# Mutating a nanobody against a Megalocytivirus CARD protein

The target was a CARD domain-containing protein from Megalocytivirus: MCSAFSDYESVLRALRMSFLTEFADRHTLMLLMDGLVDVRMLMPDMMVAIKCDTNIRNWARKLIDNACRQGNKVSKVFMILSRSLQPTCAVSVKYASMITQ

The starting nanobody, numbered sequentially along its chain, was: QVQLQESGGGLVQAGGSLRLSCVASGRTSIISAAVWFRQAPGKERKFVAAIYRGGTDYAESVKGRFTISRDNAKNTVHLQMNSLKPEDTAVYYCHSYIRNLRRFYWGKGTQVTVSS

In silico complex, binder last:
């Protein structure tokens, strides 16, 4: 346990299945990837590799797993962008509760 | 403070054309990616067209008739809608990533009505 306050990485891992269910939409995931590349938390080469998969659910798997793998800071930004895209999904509702307490 | 504003909607006869615009308020707001959705009364929002890093994408029902584009100088995204049909009648919404705010925003929508 390396986090002193909020552990966004662990929270994001716990919500993985909800994310896959709620974000497995091509256009939502394309927007999320564009935002992550913009903030330099997804490399353009990795975005290209992810888009090679014809199964959109695999895009969602790769994106959330990549964010978790990069640690707490990237996991937090992933949750921020997800909330901006779909404020009612489980990841977004959880993030909102974490920042209001 | 930052808002997306759609414009260019209105009433048009079938076969006609409209050009929708989506503009971010604020001098430093930069639209990097955008999606147009539309929503007919009592229906779910449906994807229309997208522009993002590396390309564009279109719903099958609008391919060849609609063109999405981005004017970086004016920080504006456009949807050129040609050969309009009554089934294109809907409120059109812009959903865009604002780069300097690192967030996605929805516009308020603009009504498009195509009469036969």
């Amino acid at each position: 346990m390396c986090s002193a306050f909020s552990d966004y990485e662990s929270v994001l891992r716990a919500l993985r299945m909800s994310f896959l269910t709620e974000f497995a939409d091509r256009h939502t995931l394309m927007l999320l990837m564009d935002g992550l590349v913009d903030v330099r938390m997804l490399m353009p080469d990795m975005m290209v590799a992810i888009k090679c998969d014809t199964n959109i659910r695999n895009w969602a798997r790769k994106l959330i797993d990549n964010a978790c793998r990069q640690g707490n800071k990237v996991s937090k930004v992933f949750m921020i962008l997800s909330r901006s895209l779909q404020p009612t999904c489980a990841v977004s509702v959880k993030y909102a509760s974490m920042i209001t307490q | 403070q930052v808002q997306l504003q759609e414009s260019g909607g209105g009433l048009v006869q079938a076969g006609g054309s409209l050009r929708l615009s989506c503009v971010a308020s604020g001098r430093t707001s930069i639209i990097s990616a955008a999606v147009w959705f539309r929503q007919a009364p009592g229906k779910e929002r449906k994807f229309v067209a997208a522009i993002y890093r590396g390309g564009t994408d279109y719903a099958e029902s609008v391919k060849g008739r609609f063109t999405i584009s981005r004017d970086n100088a004016k920080n504006t995204v456009h949807l050129q809608m040609n050969s309009l049909k009554p089934e294109d009648t809907a409120v059109y919404y812009c959903h865009s990533y604002i780069r300097n705010l690192r967030r996605f925003y929805w516009g308020k929508g603009t009504q498009v009505t195509v009469s036969s």

All structures and binding effects here are model predictions, and experiments might show otherwise.

1. The first variant carried Y97P, R99L and R102H in CDR3. Tyr97 had touched the target's Gly35 and hydrogen-bonded to its Asp38, Arg99 had salt-bridged that aspartate, and Arg102 had met target Val39. Predicted affinity fell sharply relative to the starting design, which was kept. The variant could not be placed reliably on the target. Losing both polar partners of Asp38, or stiffening the loop with proline, may have been responsible.

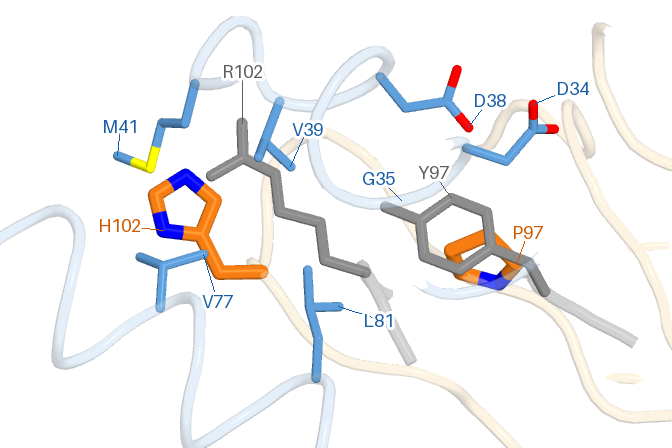
Y97P and R102H near target Asp38 and Val39, with old side chains gray, new ones orange and target residues blue. Here and below, any dashes link polar atoms that lie close in one sampled model; the text goes by what most predictions agree on, which may be fewer bonds.

2. Next came A33S in CDR1, with Y52F and G54S in CDR2. Ala33 had rested against target Asp34 and Tyr52 against target Met30, while Gly54 had no consistent partner. Per the model, the combination probably enhanced recognition, and it became the working design. Ser33 stayed against Asp34, Phe52 reached the target's His27 and Leu31 as well as Met30, and Ser54 hydrogen-bonded to its Lys51. Binder Asp57 gained a hydrogen bond to His27. These additions apparently outweighed the loss of binder Ser32's hydrogen bond and Arg53's salt bridge to Asp34, though no single mutation could be credited.

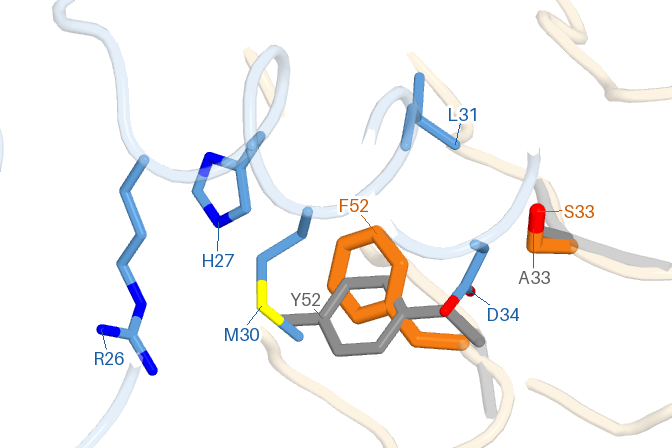
Y52F and A33S beside target His27, Met30, Leu31 and Asp34.

3. A34V replaced a CDR1 alanine that grazed target Leu31, and R103L a CDR3 arginine lying against target Ile80 and Ser84. Their predicted effect was to leave binding about as it was, so the working design stood. Val34 found no consistent partner, and Leu103 kept only Ser84. Extra packing by binder Val35, His95 and Phe104 may have offset binder Arg53's lost contacts with target Asp34 and Val37.

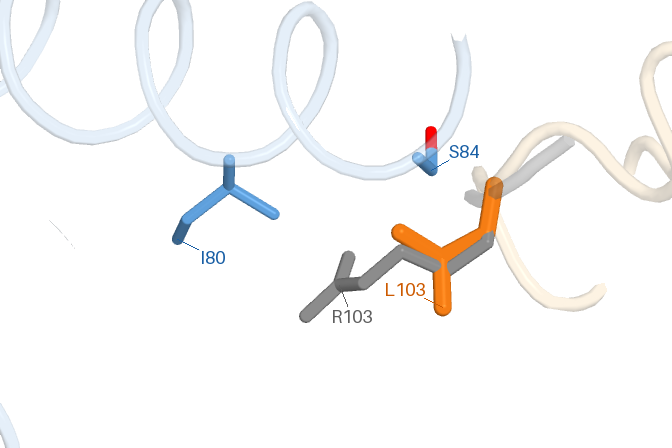
R103L beside target Ile80 and Ser84.

4. V35K and Y97R put positive charges where Val35 had touched target Leu31 and Tyr97 had engaged target Gly35 and Asp38. In their presence, modelled binding appeared greatly diminished, and the pair was dropped. No dependable binding mode emerged. Burying lysine against a leucine would be costly, but this variant alone could not separate the mutations.

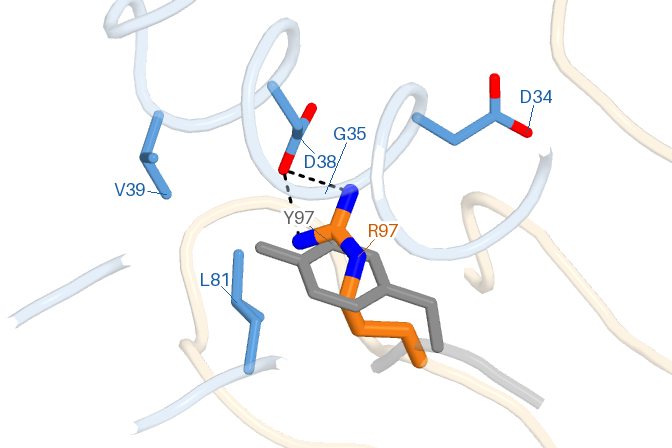
Y97R near target Gly35 and Asp38.

5. Y97R was then tried alone, again replacing the tyrosine at target Gly35 and Asp38. The predicted complex was weaker, and the working design was retained. Arg97 kept both contacts and formed a salt bridge with Asp38, but binder Arg99, Arg102 and Arg103 lost packing against target Asp38, Val39 and Ile80, respectively. Another arginine may have unsettled an already positive loop. This milder loss suggested that V35K had added to the damage in variant 4.

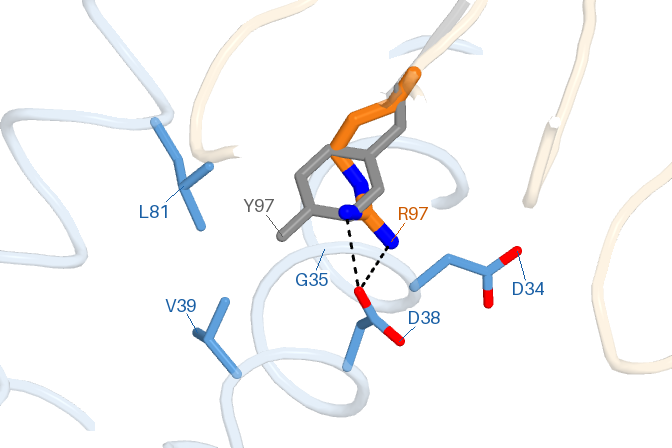
Y97R with target Asp34, Gly35, Asp38 and Val39.

6. A34V, F52W and R103E altered the alanine near target Leu31, the phenylalanine on target His27, Met30 and Leu31, and the arginine on target Ile80 and Ser84. So mutated, the binder was expected to bind much less strongly and was discarded. Trp52 lost Leu31, Glu103 only brushed Ser84, Val34 had no regular contact, and binder Arg53 released target Asp34. Since A34V had been tolerated in variant 3, the bulky indole or the charge reversal seemed the likelier cause.

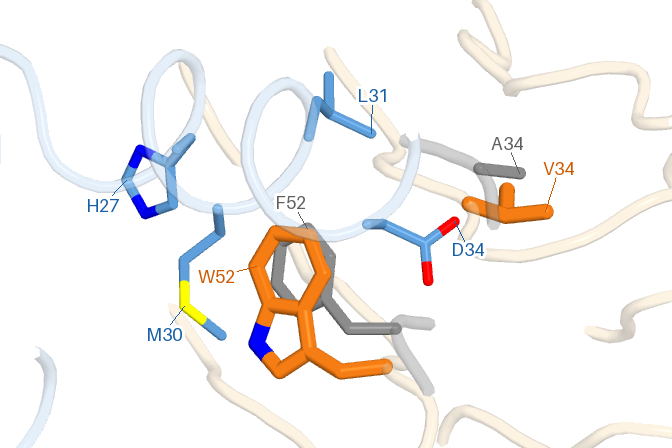
F52W and A34V with target His27, Met30, Leu31 and Asp34.

7. F52V, R102K and F104S followed. Phe52 had covered target His27, Met30 and Leu31, and Arg102 had touched target Val39. Phe104, in CDR3, had sat among the target's Leu31, Leu81, Ser84 and Leu85, with a backbone hydrogen bond to Ser84. Computed affinity dropped far below the working design's, and nothing was kept. The complex was too uncertain to interpret, although serine would be a poor filler for a leucine-lined site.

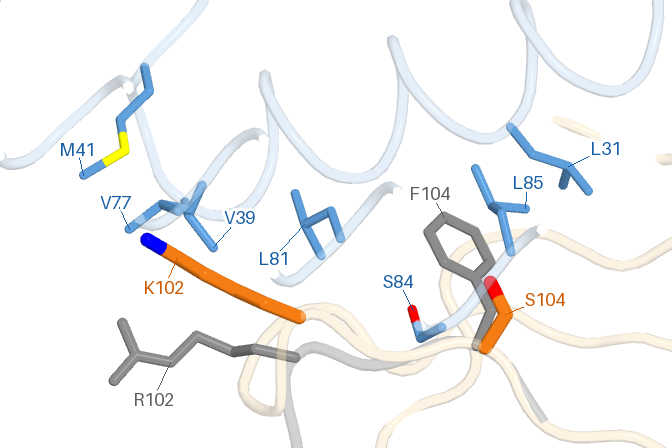
F104S and R102K, superimposed on the earlier design's pose, near target Leu31, Val39, Leu81 and Leu85.

8. F104I changed only the phenylalanine among those three target leucines. According to the model, it probably impaired recognition severely, so Phe104 stayed. No trustworthy placement was found. Hydrophobicity alone seemed insufficient, perhaps because a short, branched side chain could not span the site as the ring did.

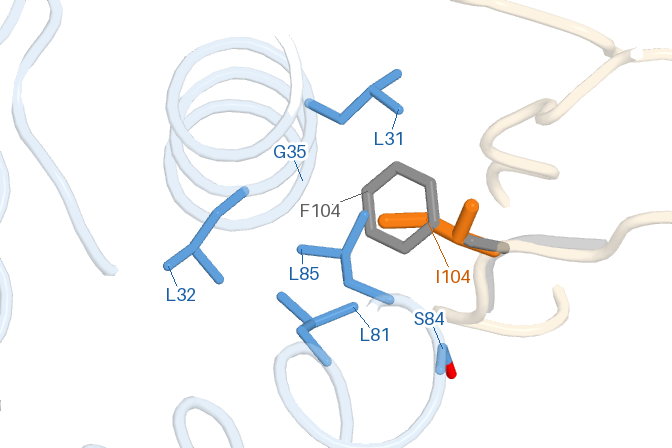
F104I among target Leu31, Leu81, Ser84 and Leu85.

9. F104L put leucine in place of the same ring, between target Leu31, Leu81 and Leu85. Its predicted effect was to weaken binding greatly, and it was rejected. The binding mode was again unresolved. Moving the branch point had not helped, suggesting that the ring's size and flat shape mattered.

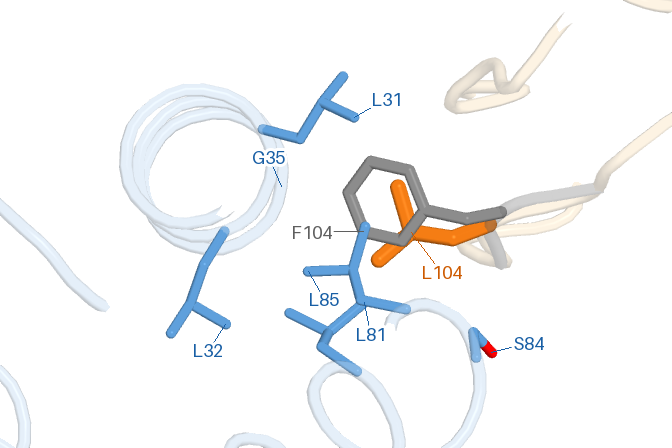
F104L with target Leu31, Leu32, Leu81 and Leu85.

10. F52L and R102A shrank the phenylalanine on target His27, Met30 and Leu31 and the arginine on target Val39. With both present, modelled binding appeared enhanced, and this became the working design. Leu52 touched only Met30, Ala102 skimmed target Val39 and Leu81, and binder His95 gained target Leu31. The contacts did not readily explain the gain, but neither large side chain seemed essential.

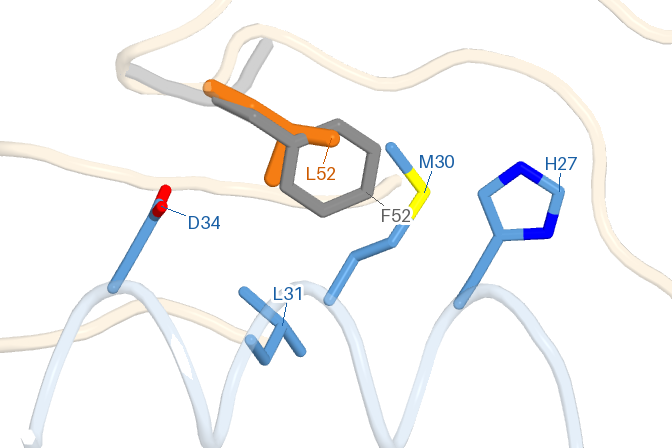
F52L beside target His27, Met30 and Leu31.

11. S33G and S54G removed two serines, by now hydrogen-bonded to target Asp34 and Lys51, respectively. The predicted complex was much weaker, so both serines remained. The glycines hardly reached those partners, and binder His95 and Arg103 lost target Leu85 and Ile80. New Asp34 contacts from binder Ser32 and Leu52 did not compensate. Lost hydroxyls and floppier loops could both have contributed.

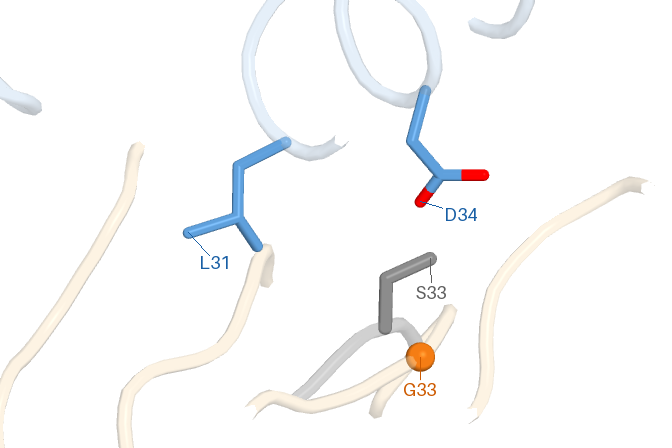
S33G near target Leu31 and Asp34.

12. V35S and F104M changed two residues that shared target Leu31, with Phe104 also contacting target Leu32, Gly35, Leu81, Ser84 and Leu85. This binder was expected to bind far less strongly and was set aside. It had no credible docked arrangement. Serine would offer less nonpolar surface, and flexible methionine may have been another inadequate substitute for the ring.

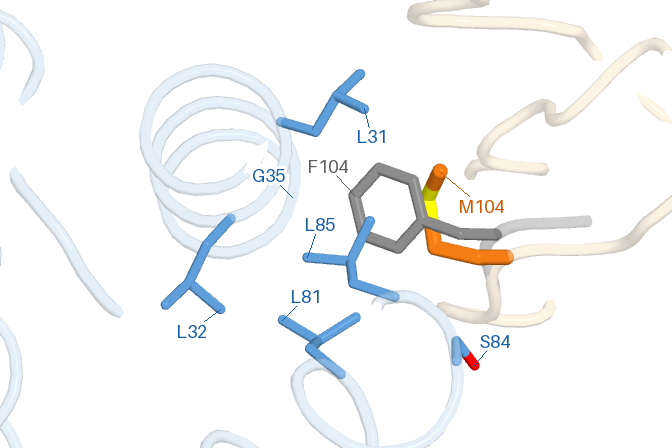
F104M among target Leu31, Leu32, Leu81 and Leu85.

13. A34G and R103L replaced the alanine at the edge of target Leu31 and the arginine on target Ile80 and Ser84. Predicted affinity decreased relative to the working design, which was kept. Gly34 made no lasting contact, Leu103 held only Ser84, and binder His95 lost Leu31. R103L had been tolerated in variant 3, so a backbone loosened by glycine was a plausible cause, though the background differed.

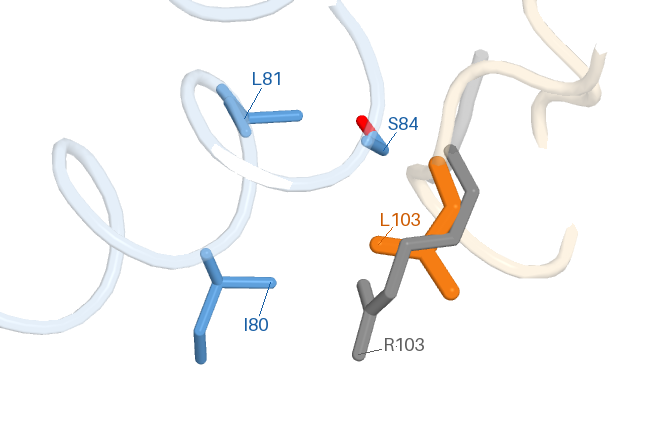
R103L near target Ile80, Leu81 and Ser84.

14. H95F and F104M altered two CDR3 residues that both touched target Leu31 and Leu85. Per the model, the pair probably impaired recognition badly, and neither was adopted. The binder's position was left uncertain. A phenyl ring at 95 apparently could not replace the one at 104, although H95F was never assessed alone.

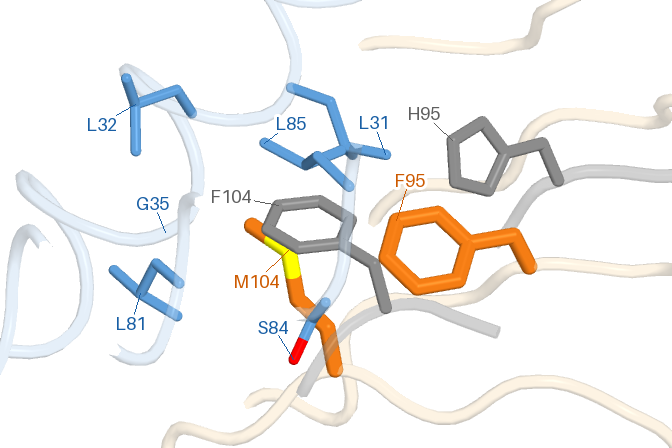
F104M and H95F with target Leu31, Leu81, Ser84 and Leu85.

15. L52N exchanged the leucine on target Met30 for a polar residue of similar size. Its computed effect was to weaken binding greatly, so Leu52 stayed. Asn52 left Met30 and hydrogen-bonded to target Asp34, while binder Arg53 lost its hold on Asp34 and target Val37. The new bond apparently cost both nonpolar packing and a neighbor's contacts.

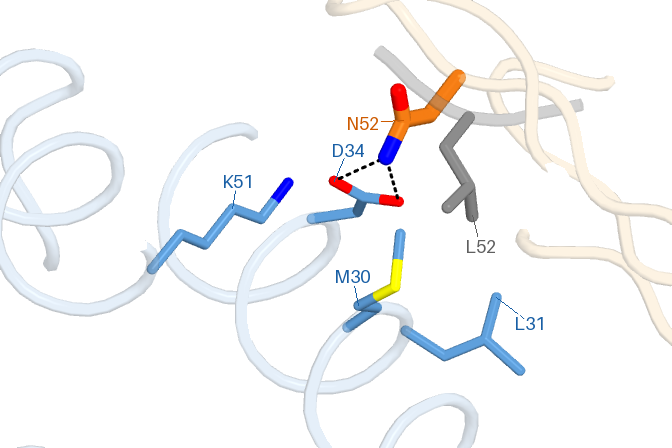
L52N near target Met30 and Asp34.

16. R53S and Y97S shortened two side chains. Arg53 had lain against target Asp34 and Val37, with a backbone hydrogen bond to Asp34, and Tyr97 had engaged target Gly35 and Asp38. Modelled binding appeared essentially unaffected, and the working design stood. Ser53 kept the backbone bond and added another hydrogen bond to Asp34. Ser97 disengaged, and binder His95 and Arg99 lost packing, but binder Ser32 and the Asn100 backbone hydrogen-bonded to Asp38, perhaps compensating.

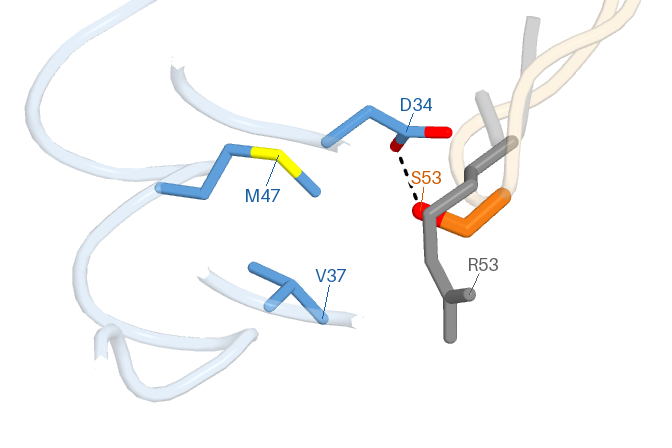
R53S beside target Asp34 and Val37.

17. A34T enlarged the CDR1 alanine that grazed target Leu31. The predicted complex was tighter, and the mutation joined the working design. Thr34 also hardly touched Leu31, so the contacts did not explain the gain. Threonine may have steadied the binder's own structure, although similarly shaped valine had brought no evident benefit in combinations.

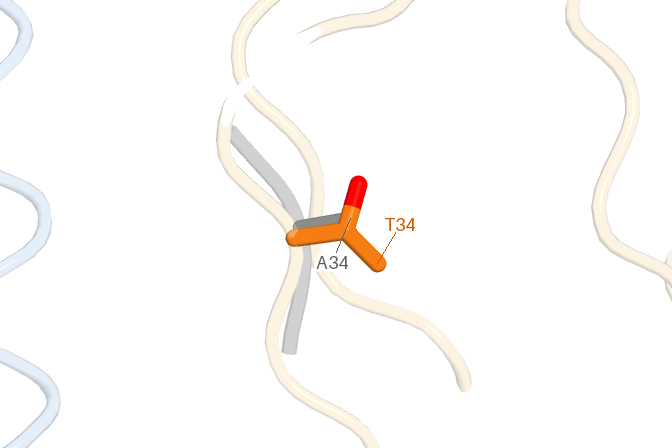
A34T, with no target residue close enough to be drawn.

The best design carried A33S, A34T, Y52L, G54S and R102A, and was predicted, with a confidently modelled interface, to bind far better than the start: QVQLQESGGGLVQAGGSLRLSCVASGRTSIISSTVWFRQAPGKERKFVAAILRSGTDYAESVKGRFTISRDNAKNTVHLQMNSLKPEDTAVYYCHSYIRNLARFYWGKGTQVTVSS

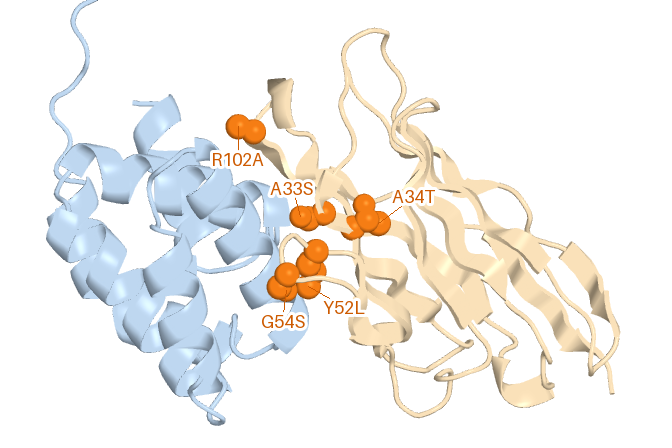
The final complex, with the target pale blue, the binder pale orange and side chains differing from the start as orange spheres.

The predictions favored, above all, phenylalanine at binder position 104, set among target Leu31, Leu81 and Leu85 and flanked by binder Val35 and His95. They also favored a medium-sized hydrophobic residue at 52, such as leucine, against target Met30. Around this core, the preferred design supplied polar partners: Ser33 and the Arg53 backbone for target Asp34, Tyr97 and Arg99 for target Asp38, Ser54 for target Lys51, and Asp57 for target Arg26 and His27. Threonine was preferred at 34, position 102 needed no long side chain, and 53 and 97 tolerated serine together.

The predictions argued against replacing Phe104, even with aliphatic residues, and against asparagine at 52 or arginine at 97, where an attractive new bond cost neighboring contacts. Less certainly, since these were tried only in combinations, they disfavored polar residues at 35 and glycines at 33, 34 and 54.